Researcher: A tryptophan sits in the middle of a helical site on our target, a nucleotidyltransferase-like protein from Marinimicrobium.

The target sequence is: MTNNDLDRLSAHLANRFPELEICALIGSRARGDAHPDSDWDFAIQWVKAPNDTWSTLTQTETLRLDLANWLSVPAEAIDLVELPTAGLAMRAAVAEEGLPLITRLPWFHFLSRTWRDLEEHYWNDVYAA

The starting minibinder is: MRFRKLYRDPRFVVREMEEAYVVFWRLPGEKRVNEEFFLKTGENRPLSLEAAVRAAKEFVAAQ

Computed backbone of the complex, before any changes:
């Protein structure tokens, strides 16, 4: 995927999904070592809606289908990681390798929070072990 | 390839973001890591990682 393609996908997502506050390409496609048949991995975060796990599930499935259509791949080739439920190792991978398609304030808060948590983890390993 | 710049020493870490440099440090005797943002916009903004590291050294020393 070229930089021009990433910009076009970013504009598409911002227009189609105004409640999507984080979306970053991750995995082999972000690293640049993908095969043509590799999955498309994205890390995502929705604006927190009041009251509603079901709304989040619906939004995520709609996004999967939209990305599959935009990329001309089967829906099963799209893997979505929801950052609010991800562990530190996954968050660290996203922070290290992720190519952000949405670069609003929530992305920068995610980076800072993840890096802070990694420093706390490192500090505890060095002095606690 | 990622081009995010990082500076690390025993008292603090500086990382580059799109619109800021972020500084992580600990107060003596605390395990919790603190953070402070130095924005890349406005007057007196740090123009490089090296400048941000110098500002961070002074900031952390004052804490």
């Amino acid at each position: 995927m070229t930089n021009n393609d990433l910009d076009r996908l970013s504009a598409h997502l911002a227009n189609r999904f105004p409640e999507l506050e984080i979306c970053a390409l991750i995995g082999s496609r972000a690293r640049g070592d993908a095969h043509p048949d590799s999955d498309w991995d994205f890390a995502i975060q929705w604006v927190k809606a009041p009251n509603d796990t079901w709304s989040t599930l619906t939004q995520t499935e709609t996004l999967r289908l939209d990305l599959a259509n935009w990329l001309s791949v089967p829906a099963e080739a799209i893997d979505l990681v929801e950052l609010p439920t991800a562990g530190l190792a996954m968050r660290a991978a996203v922070a290290e390798e992720g190519l952000p398609l949405i670069t609003r304030l929530p992305w920068f808060h995610f980076l800072s929070r993840t890096w802070r948590d990694l420093e706390e983890h490192y500090w505890n390993d060095v002095y606690a072990a | 390839m990622r081009f995010r710049k990082l500076y690390r020493d025993p008292r603090f870490v500086v990382r580059e973001m799109e619109e800021a440099y972020v500084v992580f440090w600990r107060l003596p005797g605390e395990k919790r890591v603190n953070e402070e943002f130095f924005l890349k916009t406005g007057e007196n903004r740090p123009l490089s990682l090296e400048a941000a590291v110098r500002a961070a050294k002074e900031f952390v020393a004052a804490q």

How do they meet?

Modeller: The structures, and every verdict on whether binding rises, falls or holds, are computed rather than measured. The binder lays a sheet across the site, with Arg4, Arg15, Met17, Val22 and Phe24 around that tryptophan, the target's Trp115. Binder Arg8 forms a salt bridge with target Glu119, and binder Glu35 hydrogen-bonds to target Ser112. Residues numbered above 100 are always the target's, and the others we discuss are the binder's.

Researcher: Is predicted binding lower or higher after V33W with N34D?

Modeller: Higher. In a binder loop, Val33 lies against the target's Arg116, Glu119 and Glu120. Tryptophan keeps the backbone hydrogen bond to Glu120 and trades the Glu119 contact for Trp123, which binder Arg8 and Pro10 now also meet in place of Arg26. Asp34 only grazes Arg116. The larger ring plausibly fills this end of the site better, though neither change is tested alone. Both enter the parent sequence.

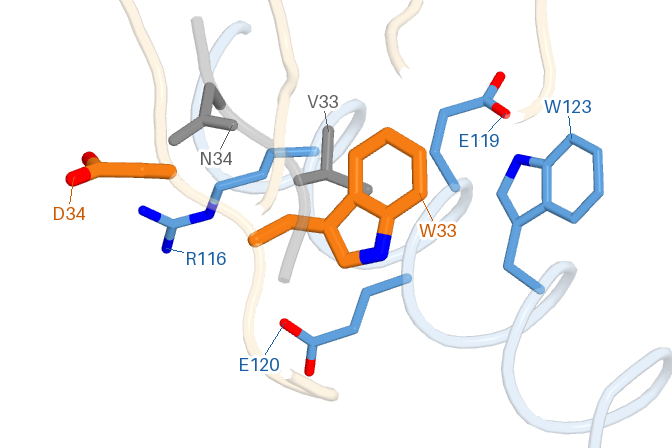
V33W and N34D, with old side chains in gray, new ones in orange, and target Arg116, Glu119, Glu120 and Trp123 in blue. In every panel, a dashed line is a polar contact in that particular model; the discussion ignores those that don't recur across predictions.

Researcher: Does R8V with K31N hurt or help?

Modeller: It hurts predicted binding. Arg8, on the first strand, pairs with target Glu119 and rests against Trp123, while the short valine holds neither. Asn31 gains a backbone hydrogen bond to target Asn124, but binder Met17 loses Leu111 and Trp115. Losing arginine's reach and charge is a likely cost, even though binder Lys5 picks up a salt bridge to Glu119.

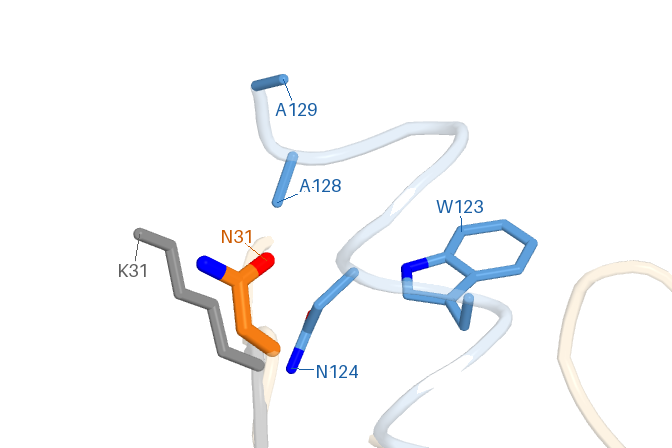
K31N beside target Trp123, Asn124, Ala128 and Ala129.

Researcher: Suppose I claim that the mutant with D9S and F24H binds better than the parent sequence. Do you agree?

Modeller: I disagree; it is predicted to bind worse. Phe24, on the third strand, covers target Ser112, Trp115, Arg116 and Glu119. Histidine keeps all but Glu119 and adds hydrogen bonding to Ser112, while Ser9 loses a faint touch on Trp123. A polar ring may suit this patch less well despite the new bonds, but D9S could contribute.

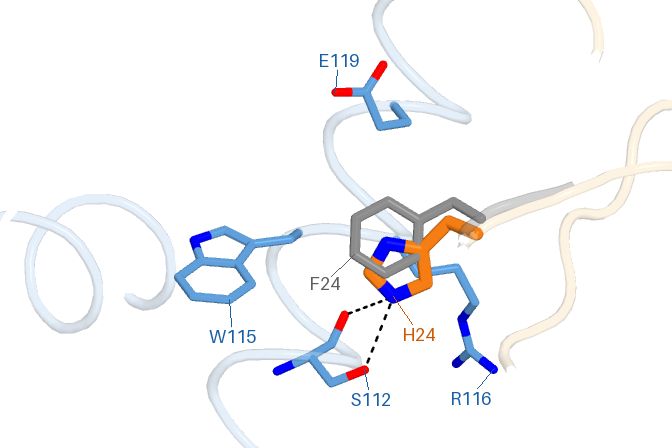
F24H among target Ser112, Trp115, Arg116 and Glu119.

Researcher: Would M17Y with F24D count as affinity maturation?

Modeller: No, predicted affinity erodes badly, and the mutant has no reliable placement on the target. In the parent sequence, Met17 on the second strand fits against target Phe108, Leu111, Ser112 and Trp115. Tyrosine may be too bulky there, and aspartate puts a charge where Phe24 covers Trp115. Either could be responsible.

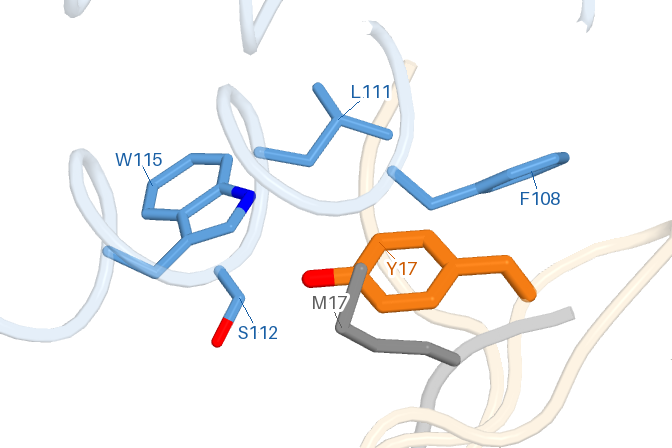
M17Y with target Phe108, Leu111, Ser112 and Trp115.

Researcher: I'm tempted to drop F24L alone from the panel. Would I miss a better binder?

Modeller: No, drop it; predicted binding falls steeply. No dependable bound structure emerges, and here position 24 alone is responsible. Leucine is hydrophobic too, so I infer that the surface around target Trp115 and Arg116 needs the breadth and flatness of a ring.

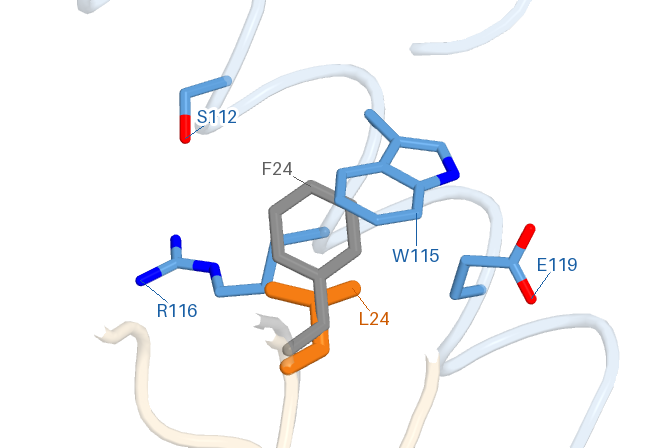
F24L next to target Ser112, Trp115, Arg116 and Glu119.

Researcher: Is binding lower or higher after R15E with E35D?

Modeller: Much lower, in the prediction. Arg15 on the second strand normally lies against target Trp115, and Glu35 on the fourth reaches Ser112. The mutant's placement is uncertain, so its contacts cannot be read. Glutamate may be a poorer partner for the tryptophan ring, and aspartate may be too short for the hydrogen bond.

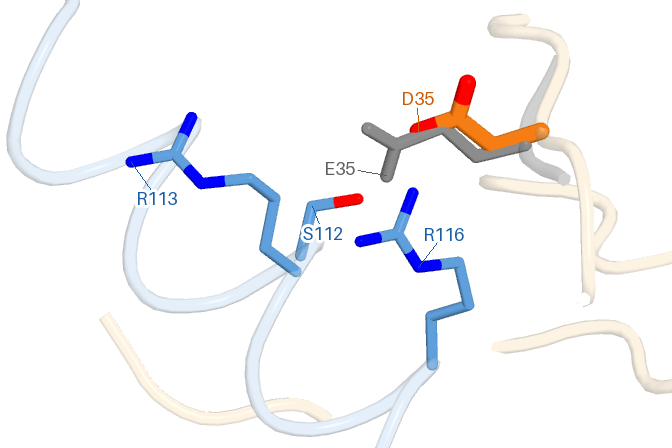
E35D, overlaid on the parent's pose, near target Ser112, Arg113 and Arg116.

Researcher: Tell me whether E35V with E36K hurts or helps.

Modeller: It is predicted to hurt. Val35 touches target Arg116, but its side chain cannot hydrogen-bond to Ser112. Position 36 makes no lasting target contact with either residue. Elsewhere, binder Arg8 loses Trp123 and Met17 loses Serine 112. The missing hydrogen bond is a reasonable suspect, although the neighbouring charge reversal could act indirectly.

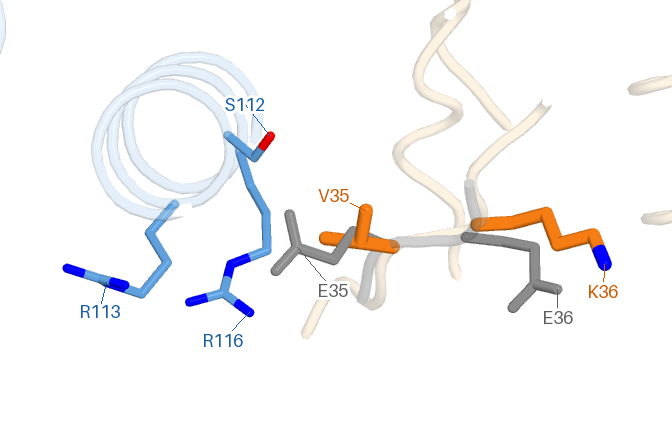
E35V and E36K with target Ser112, Arg113 and Arg116.

Researcher: My next claim is that F24L with F37H makes a better binder. Agree or disagree?

Modeller: Disagree; modelled binding is far worse, with no settled arrangement of the complex. Phe37, on the fourth strand, ordinarily meets target Phe108, His109 and Ser112. Since F24L is very damaging alone, this says little about histidine at 37, except that it offers no rescue.

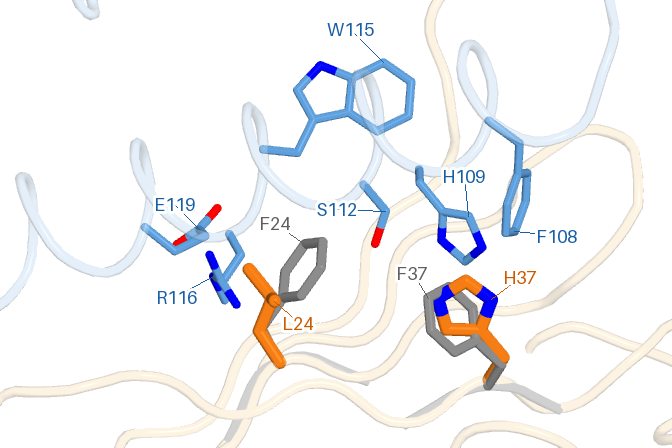
F24L and F37H, overlaid on the parent's pose, with target residues including Phe108, His109, Ser112 and Trp115.

Researcher: Would D9V with F37E mature affinity?

Modeller: No, computed affinity drops sharply, and the binder cannot be placed with confidence. Asp9 only brushes target Trp123, whereas Phe37 sits against the rings of Phe108 and His109. Swapping that aromatic packing for a carboxylate seems the likelier cost, but the two changes are not separated.

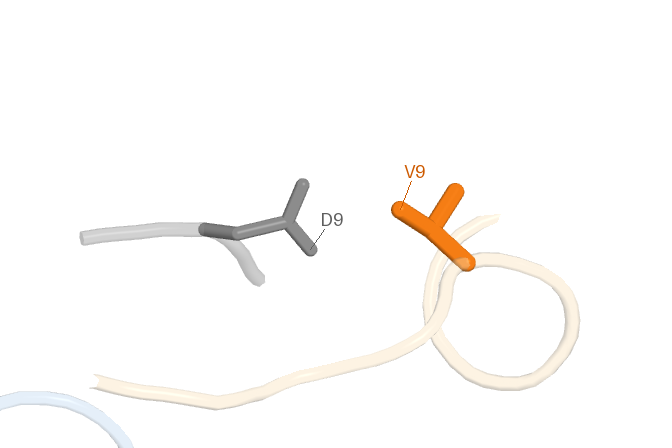
D9V, overlaid on the parent's pose, with no target residue near enough to draw.

Researcher: If I leave out V13I with F24M, do I miss a better binder?

Modeller: No, leave it out; expected binding declines greatly, and no trustworthy complex emerges. Val13, on the second strand, touches target Glu119, where isoleucine might crowd it. Methionine at 24, like leucine, is hydrophobic without a ring, which fits the idea that shape matters there.

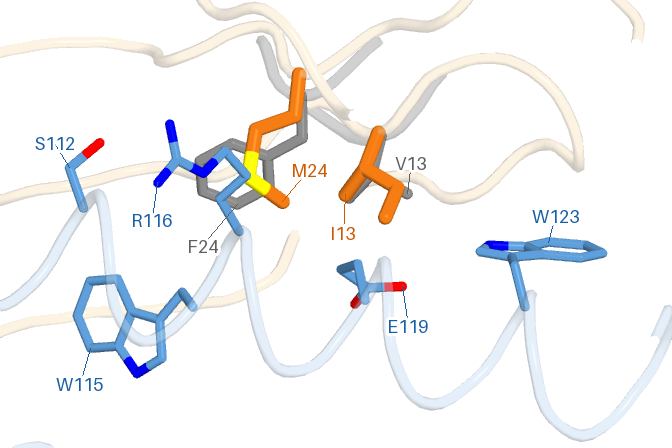
V13I and F24M, overlaid on the parent's pose, with target Ser112, Trp115, Arg116, Glu119 and Trp123.

Researcher: Does binding end up lower or higher with R8A and F24S?

Modeller: Far lower, by prediction, and how the mutant would sit is unclear. Alanine cannot make Arg8's salt bridge to target Glu119, and serine offers little of Phe24's surface to Trp115. Two supports probably go at once, in unknown proportions.

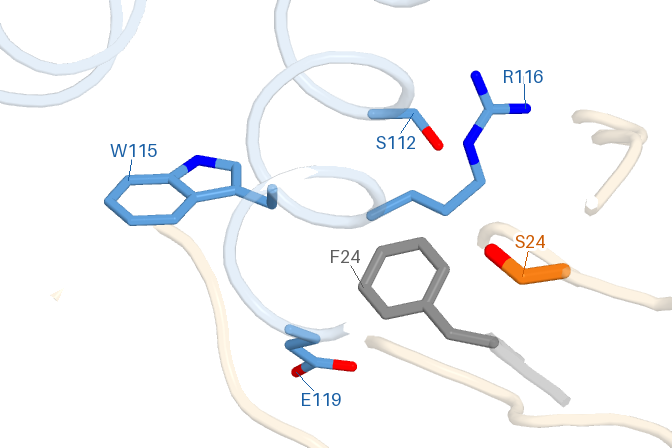
F24S facing target Ser112, Trp115, Arg116 and Glu119.

Researcher: Does D9N on its own hurt or help?

Modeller: It helps predicted binding. This first-strand position only skims target Trp123, before and after. The gains lie elsewhere, as binder Arg8 now meets Tyr122 and Trp33 meets Glu119. Removing a negative charge may ease the approach to a helix carrying Glu119 and Glu120, though Asn9's own contacts don't establish that. D9N joins the parent sequence.

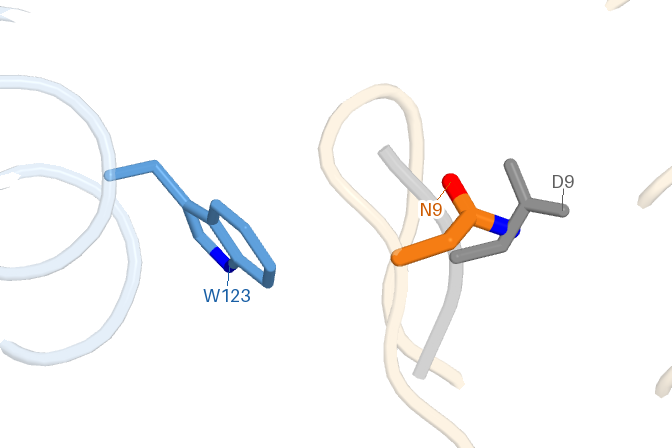
D9N beside target Trp123.

Researcher: Say I claim that F3R with E50D beats this new parent sequence. Do you agree?

Modeller: I agree, it is predicted to bind better. Phe3, in a loop, touches target Trp115, while Arg3 has no stable contact. Position 50, in the binder's helix, has none either way. Binder Val22 gains Phe108, Phe37 trades Ser112 for His109, and Trp33 loses Glu119. These shifts don't clearly explain the gain, and neither change can take sole credit. Both are carried forward.

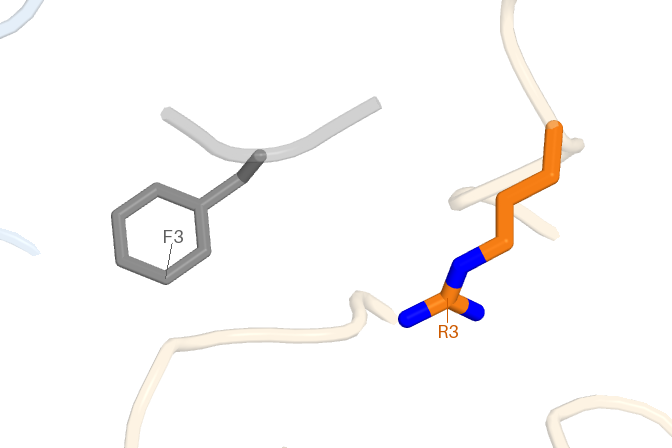
F3R, with the old binder overlaid on the new pose and no target residue near enough to draw.

Researcher: Would V13A with K31A be considered affinity-maturing?

Modeller: No, it severely erodes predicted affinity. Ala13 still touches target Glu119. In the current parent sequence, loop residue Lys31 lies against target Asn124 and makes a backbone hydrogen bond to it. Ala31 loses both and merely brushes Glu120. The long lysine may steady this loop, although the smaller side chain at 13 could also matter.

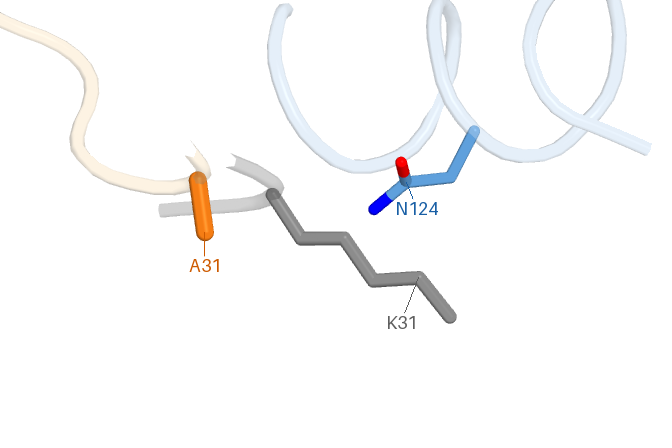
K31A beside target Asn124.

Researcher: I'm tempted to skip E35R. Would that mean missing a better binder?

Modeller: No, skip it; modelled binding is much weaker, with no credible docked arrangement. By now Glu35 both hydrogen-bonds to target Ser112 and forms a salt bridge with Arg116. Arginine would replace that attraction with like charges side by side, which probably explains much of the loss.

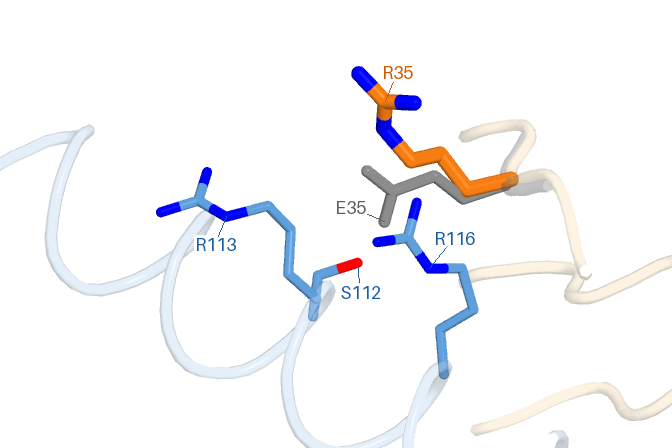
E35R, overlaid on the parent's pose, near target Ser112, Arg113 and Arg116.

Researcher: Is binding lower or higher after F24L with K31A?

Modeller: It is predicted to be much lower. Leu24 still meets target Trp115 and Arg116 but loses Ser112, and binder Met17 loses Leu111 and Ser112. Ala31 keeps the backbone hydrogen bond to Asn124 without lysine's packing. The thinner central contact fits the earlier F24L result, though K31A may add to it.

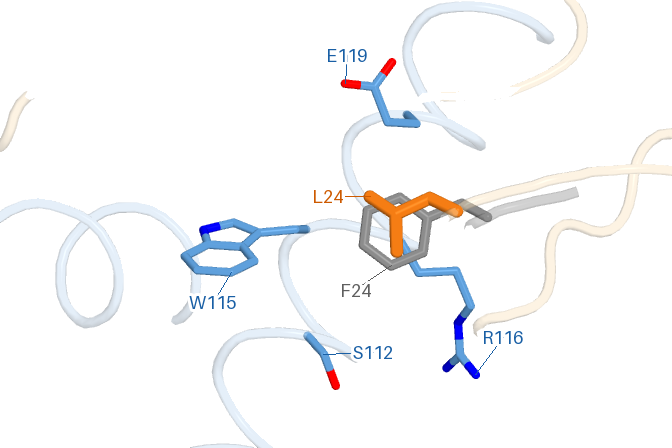
F24L among target Ser112, Trp115, Arg116 and Glu119.

Researcher: And does F12M with K31A hurt or help?

Modeller: It hurts predicted binding considerably. Position 12, on the second strand, has no persistent target contact before or after. Ala31 gives up the hold on target Asn124 for glancing touches there and on Glu120 and Trp123. Every mutant containing K31A fares badly, which casts suspicion on it, but it never appears alone, and replacing Phe12 might disturb the binder's own fold.

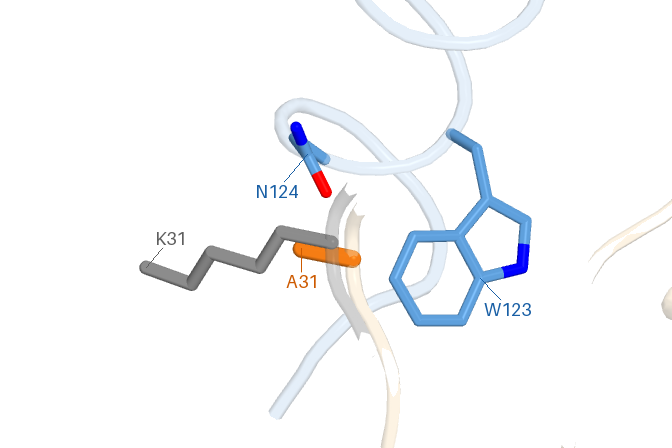
K31A near target Trp123 and Asn124.

Researcher: Which design comes out best overall?

Modeller: The one carrying F3R, D9N, V33W, N34D and E50D. It is predicted to bind far better than the start, and its interface is modelled with confidence.

Its sequence is: MRRRKLYRNPRFVVREMEEAYVVFWRLPGEKRWDEEFFLKTGENRPLSLDAAVRAAKEFVAAQ

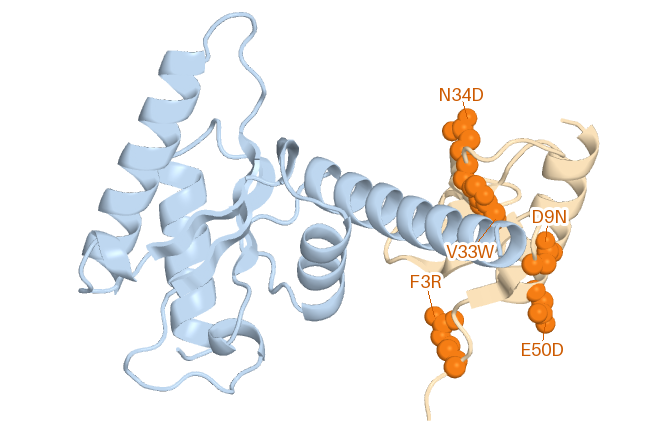
The whole final complex, with the target in pale blue, the binder in pale orange and side chains that differ from the start as orange spheres.

Researcher: So what does this target want from a binder?

Modeller: The predictions favor hydrophobic cover along the site, with charged partners beside it. The clearest preference is phenylalanine at binder position 24, against target Ser112, Trp115 and Arg116. At one end, binder Met17, Ala20, Val22 and Phe37 gather around target Phe108. At the other, binder Trp33, Pro10 and Arg8 surround target Trp123.

For polar contacts, they favor glutamate at 35 for target Ser112 and Arg116, arginine at 8 for Glu119, and neutral asparagine over aspartate at 9. Binder Arg15 against Trp115, Val13 against Glu119 and Lys31 against Asn124 also look worth keeping. Only positions 9, 24 and 35 are tested by single changes, so the other preferences are less certain.

They argue against replacing the ring at 24, even with another hydrophobic side chain, and against a positive charge at 35. More tentatively, they disfavor acidic residues at 15 or 37, which face the target's aromatic rings, and short side chains at 8 or 31.